# A nanobody against carbon monoxide dehydrogenase subunit G

A phenylalanine on a loop marked the binding site on carbon monoxide dehydrogenase subunit G from Pseudonocardiaceae. Nearby lay a strand bearing an arginine and a helix with both charged and hydrophobic side chains. All structures and outcomes described here were computed predictions, untested by experiment.

Target sequence: MITLTGRFDTPADAAALLALHGGPEALAAVPTLRGVRRDASGGIRAAFSPRGTFVPMPFALTVSVERASATGAQLAVRATRGQTAVDVQLRLGFEPSTSGTTVSWAADVSVRGTGATVGQRVVRDLVYAAIDEILRDTAAVA

Starting nanobody, numbered sequentially like the target rather than by an antibody scheme: QVQLQESGGGLVQAGGSLRLSCAASGNTDSIGDMGWYRQAPGKEREFVAAISWDGLTKYADSVKGRFTISRDNAKNTVYLQMNSLKPEDTAVYYCASGYRDYWGQGTQVTVSS

Structure prediction before any mutation:
Amino acid sequence: MITLTGRFDTPADAAALLALHGGPEALAAVPTLRGVRRDASGGIRAAFSPRGTFVPMPFALTVSVERASATGAQLAVRATRGQTAVDVQLRLGFEPSTSGTTVSWAADVSVRGTGATVGQRVVRDLVYAAIDEILRDTAAVA
Amino acid sequence: QVQLQESGGGLVQAGGSLRLSCAASGNTDSIGDMGWYRQAPGKEREFVAAISWDGLTKYADSVKGRFTISRDNAKNTVYLQMNSLKPEDTAVYYCASGYRDYWGQGTQVTVSS
């Protein structure tokens, strides 16, 4: 299991950021995501294509919102491709700032199947880049 | 900073075989998918083969069945096994990584008829 953290500033306020977690529309604007939709349990499904992909098979992404409030969110994310599964427990924090909101995030990452034989540093960098980019892109549309 | 170094090129008769290697060094933590491209004189660089970090492969139609890409993640090295070589396979072969941000200097493969 790998633990990742990051943070960034956005001009969006916390209410706008919270609205993104309630619906798939903001995620549909993210360039690496396709086919974004809500499932029957209230979670989100999408196809995720990481940048720098030479092989065009996307990951099937499932996002479940476990908790959301004006101060943050907890998300369970699963990405699968072939015989590889990546599970992410993502925690978001929204803190007011003078020019908007500071978003902090922490992720616990587990890899199962064929991808588990790859070095953990490859997985760390791919997942960090994916989380950082998706969160920044969704915040930008808020 | 990632550096890619190709090796294993050379002169071979038609029908022969070569194995190319691409060793990555430097900040290899961000190496994910890797691929091979080739460029013959006066032609555009073309895709040959790629392998994902989790082992999925893709080949150009012109090499499918003759070339095999593989990787050894412990050594940060990708291989291209080239069998049943033809004169039209003559080119400089380049290794690429990431978003095509990193390229090797190339290795010459020459197939004599």

Initially, binder Asp33, Ala50 and Ala96 surrounded that phenylalanine, target Phe54. Binder Trp53 lay against the helix, while binder Asp29 and Asp54 paired with target Arg121 and Arg81, respectively. Each variant was built on and compared with the reference, the best design up to that point.

## The arginine on the strand

The variant carrying D54E in CDR2 and S97N in CDR3 ranked about level with the reference and was set aside. Like the aspartate, Glu54 formed a salt bridge with target Arg81 and a hydrogen bond with target Thr84, suggesting that either length of carboxylate could serve. Binder position 97 only grazed target Phe54 in both forms. The pose shifted, and binder Asp33 left that phenylalanine for target Arg81.

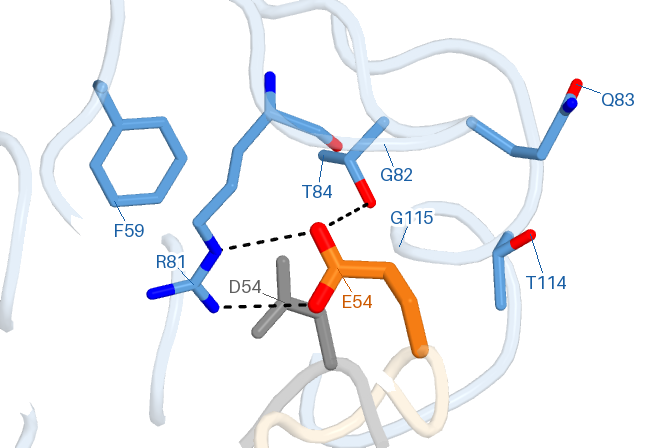
D54E is shown near target Arg81, Thr84 and Thr114, with the old side chain gray, the new one orange and target residues blue. These views use one predicted model apiece and draw its polar contacts as dashes; a bond that most other predictions lack is treated as absent in the text.

Combining L56I in CDR2 with D101P in CDR3 was predicted to be neutral, so the reference stayed. Ile56 kept leucine's contacts with target Met57 and Arg81 and added Gly82, while Pro101 reached target Phe54, which the aspartate had not engaged. In the altered pose, binder Ala50 and Ser52 lost their packing on the target loop, perhaps offsetting these gains.

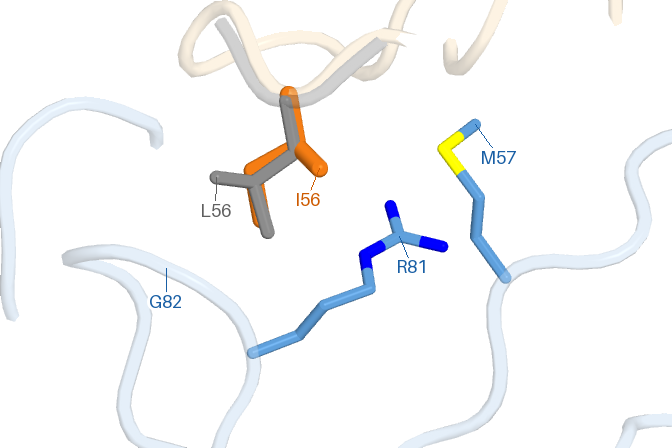
L56I is shown beside target Met57, Arg81 and Gly82, with the old binder laid onto the new pose.

## The helix and the neighbouring loops

With T28I in CDR1 and W53D in CDR2, the nanobody was predicted to bind worse, and it could not be placed reliably. Thr28 had made no lasting contact, whereas Trp53 had covered target Gly115, Val118, Val122, Val123 and Leu126. A small, charged aspartate probably suited this hydrophobic patch poorly, although the edits were not separated.

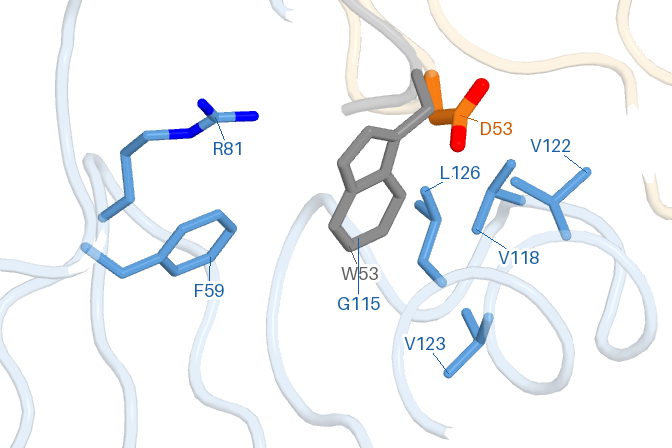
W53D is shown against target Val118, Val122, Val123 and Leu126, with the variant laid onto the earlier pose.

The pair D33Y in CDR1 and R100K in CDR3 ranked far lower and gave no dependable pose. Asp33 had rested on target Phe54 and hydrogen-bonded to its backbone, while Arg100 had lacked a steady partner. A bulky tyrosine may have crowded the space that received the target's ring.

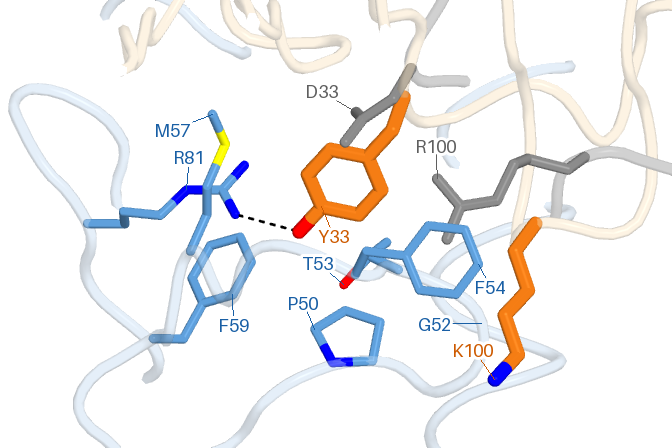
D33Y and R100K are shown with target Thr53, Phe54 and Met57.

Together, W53I and D54F were predicted to diminish binding greatly. Isoleucine offered the helix less surface than tryptophan, and phenylalanine could not reproduce the aspartate's polar bonds to target Arg81 and Thr84. With no trustworthy pose to inspect, either loss might have been responsible.

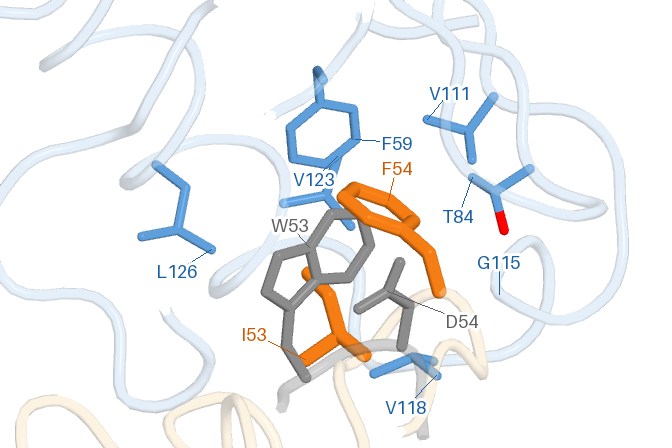
W53I and D54F are shown with target Thr84, Val118, Val123 and Leu126.

A variant bearing D29Y in CDR1 and D54Q was predicted to bind far more weakly, and its position on the target was uncertain. The aspartates had formed salt bridges with target Arg121 and Arg81. Both replacements could still form hydrogen bonds, so lost negative charge at one or both sites was a plausible cause.

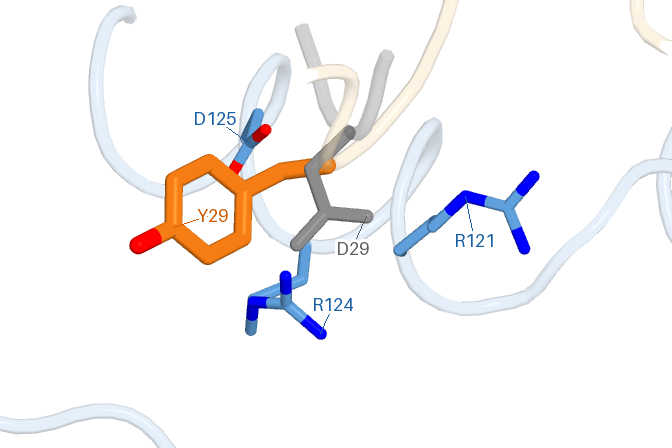
D29Y is shown near target Arg121 and Asp125, with the variant laid onto the earlier pose.

## CDR2 and the phenylalanine loop

The edits S52Y and L56Q were predicted to boost binding, and this variant became the reference. Ser52 had simply leaned on target Val55; Tyr52 hydrogen-bonded to that residue's backbone and packed against target Met57. Gln56 kept leucine's contact with target Met57 but gave up Arg81.

As the pose moved, binder Phe47 met target Phe54 and Val55, and binder Lys58 also reached Val55, although binder Asp33 lost its hydrogen bond. Tyrosine's long ring and terminal hydroxyl may have favored this broader hold on the loop, but neither edit was tried alone.

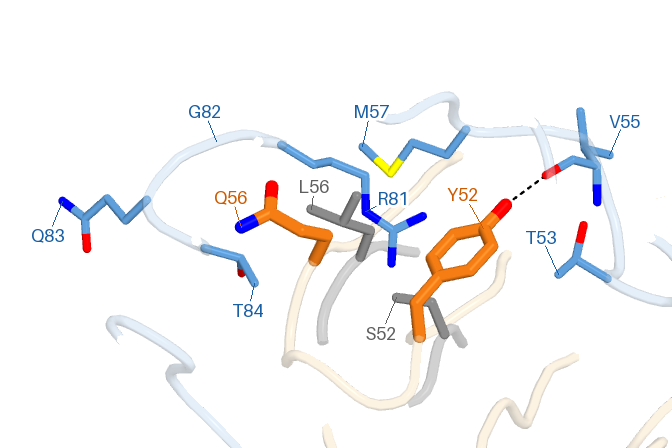
S52Y and L56Q are shown beside target Val55, Met57 and Arg81.

Introducing G32N in CDR1 with the reversion Y52S was predicted to be strongly deleterious, and no convincing pose emerged. The reversion removed the tyrosine that had engaged target Val55 and Met57. Gly32 had sat just within reach of target Val118, Val122 and Leu126, where a polar side chain may also have fitted badly.

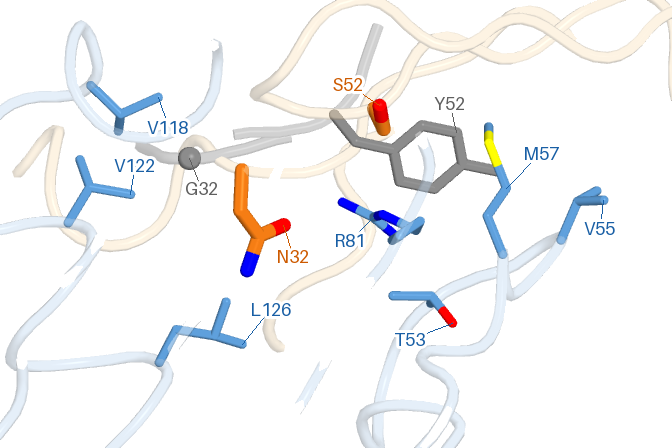
G32N and Y52S are shown with target Val55, Met57, Val122 and Leu126.

When Y52S was paired with Q56V, the variant ranked lower. Val56 touched target Val55 and Arg81 as well as Met57, but Ser52 lacked the tyrosine's hydrogen bond. Binder Asp33 regained polar bonds to the loop in a shifted pose, while binder Tyr37 and Phe47 came away from target Phe54. This was consistent with Tyr52 helping to hold the loop against the framework.

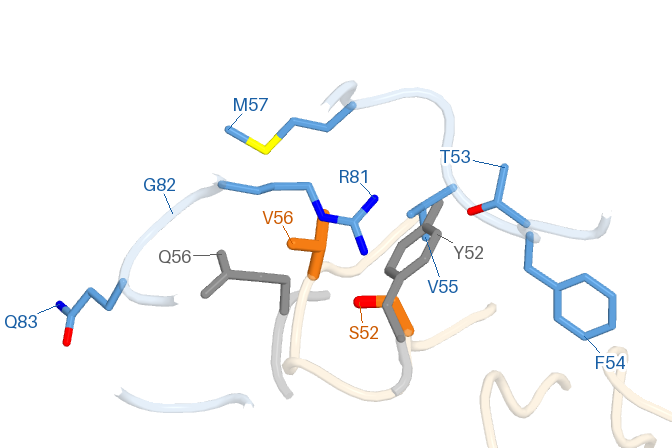
Y52S and Q56V are shown with target Phe54, Val55, Met57 and Arg81.

The combination of D54I and K58Y was predicted to bind far worse, leaving the complex poorly defined. Isoleucine could not replace the aspartate's bonds to target Arg81 and Thr84. Lys58 had contacted target Val55 and hydrogen-bonded to the backbone of target Pro56, so either edit could have contributed.

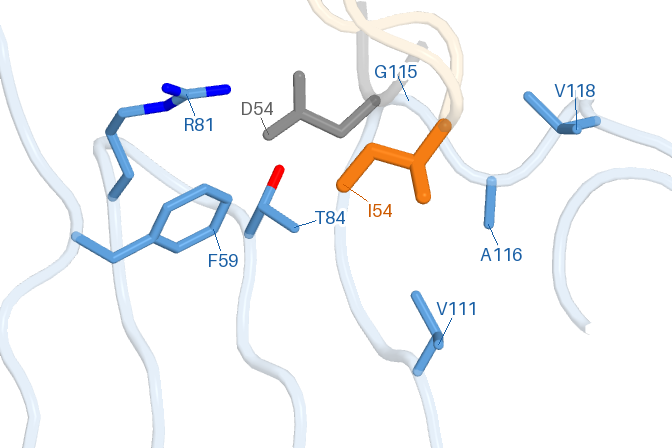
D54I is shown near target Phe59, Arg81 and Thr84.

Making D54Y and G55D together was predicted to diminish binding sharply, with no reliable placement. Gly55 had had no regular target partner, and an acid there evidently did not rescue a variant lacking Asp54's salt bridge to target Arg81. Glycine's backbone freedom may also have mattered to the CDR2 turn.

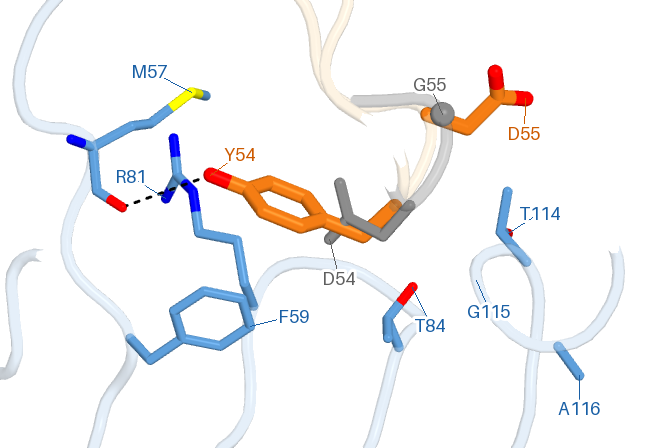
D54Y and G55D are shown with target Arg81, Thr84 and Thr114.

The variant with A50N and G55L ranked far lower, and its pose remained unresolved. Ala50 had lain against target Phe54, where a larger, polar asparagine may have obstructed the ring. Replacing binder Gly55, despite its lack of steady contacts, could also have strained the turn.

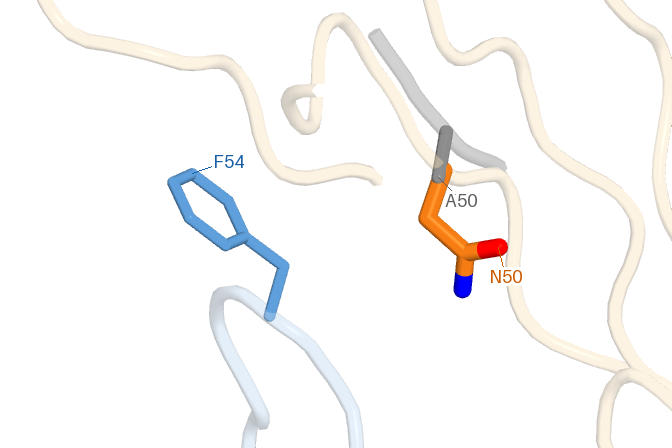
A50N is shown beside target Phe54.

## The rim and floor of the phenylalanine pocket

In CDR3, G98N and Y99R were predicted to be beneficial, and both entered the reference. Gly98 had brushed target Gly52 and Phe54, whereas Asn98 skimmed target Gly52, Thr53 and Leu126. Binder position 99 traded faint contact with target Arg51 and Thr53 for equally faint contact with Ala129. Such marginal contacts did not explain the gain.

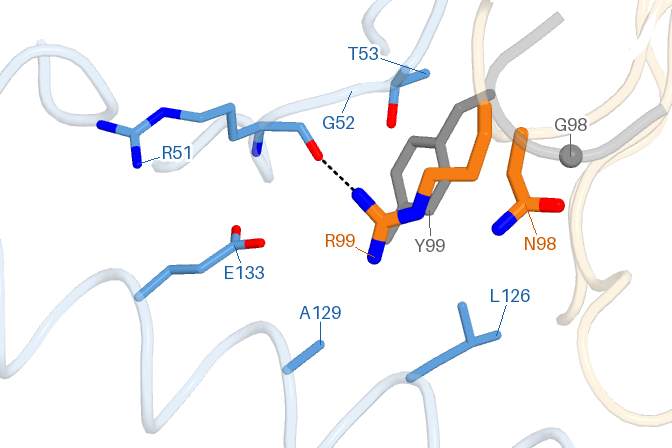
G98N and Y99R are shown with target Gly52, Thr53, Leu126 and Ala129.

With K58A and R99K, the nanobody was predicted to bind more tightly and became the reference. Ala58 gave up lysine's hydrogen bond to target Pro56 and most of its packing on target Val55 and Met57, while Lys99 lost arginine's slight touch on target Ala129. Binder Gln56 moved from target Met57 to Arg81, which binder Tyr52 ceased to contact. The reason for the gain was unclear, but the Lys58 hydrogen bond appeared dispensable.

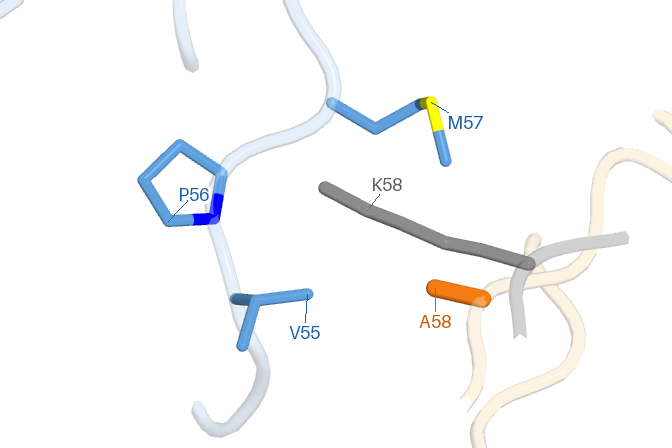
K58A is shown beside target Val55, Pro56 and Met57.

Pairing D33Q with G35L in CDR1 was predicted to be highly deleterious and yielded no credible pose. Asp33 had packed against target Phe54, and Gly35 had only just reached it. Enlarging both may have filled the hollow that the ring occupied.

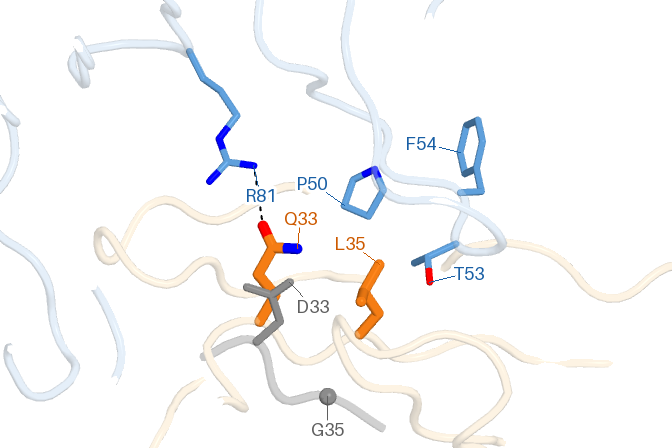
D33Q and G35L are shown with target Thr53, Phe54 and Arg81.

## The interface as a whole

The best design carried S52Y, L56Q, K58A, G98N and Y99K. It ranked far higher than the starting nanobody, although its interface was modelled with only moderate confidence.

Final sequence: QVQLQESGGGLVQAGGSLRLSCAASGNTDSIGDMGWYRQAPGKEREFVAAIYWDGQTAYADSVKGRFTISRDNAKNTVYLQMNSLKPEDTAVYYCASNKRDYWGQGTQVTVSS

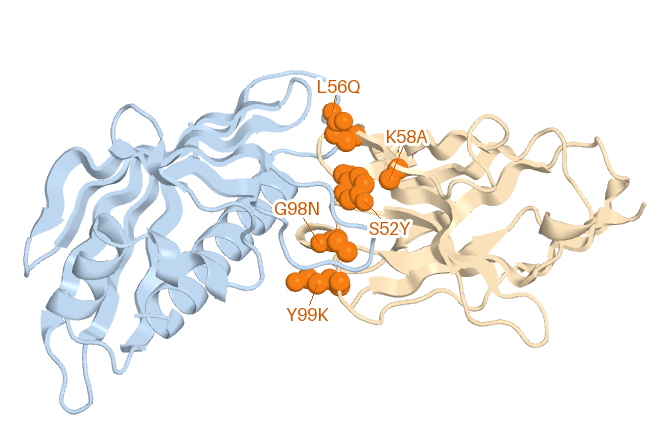
The final complex is shown with the target pale blue, the binder pale orange and side chains differing from the start as orange spheres.

The predictions favored a binder that cradled target Phe54 among aromatic residues (Tyr37, Phe47 and Tyr52) and small ones (Asp33, Ala50 and Ala96). Binder Tyr37, Tyr52 and Ser97 also hydrogen-bonded to that loop's backbone. Elsewhere, the favored binder placed the broad ring of Trp53 on target Phe59, Val111, Val123 and Leu126, carboxylates at positions 54 and 29 against target Arg81 and Arg121, and the amide of Asn73 at target Thr117. Binder positions 56, 58, 98 and 99 were more accommodating, with glutamine, alanine, asparagine and lysine the preferred combination.

Because edits came in pairs, single-position lessons remained inferences. Within that limit, the predictions argued against enlarging binder positions 33, 35 and 50, replacing Gly32 or Gly55, shrinking Trp53, or removing the negative charges that faced the target's arginines.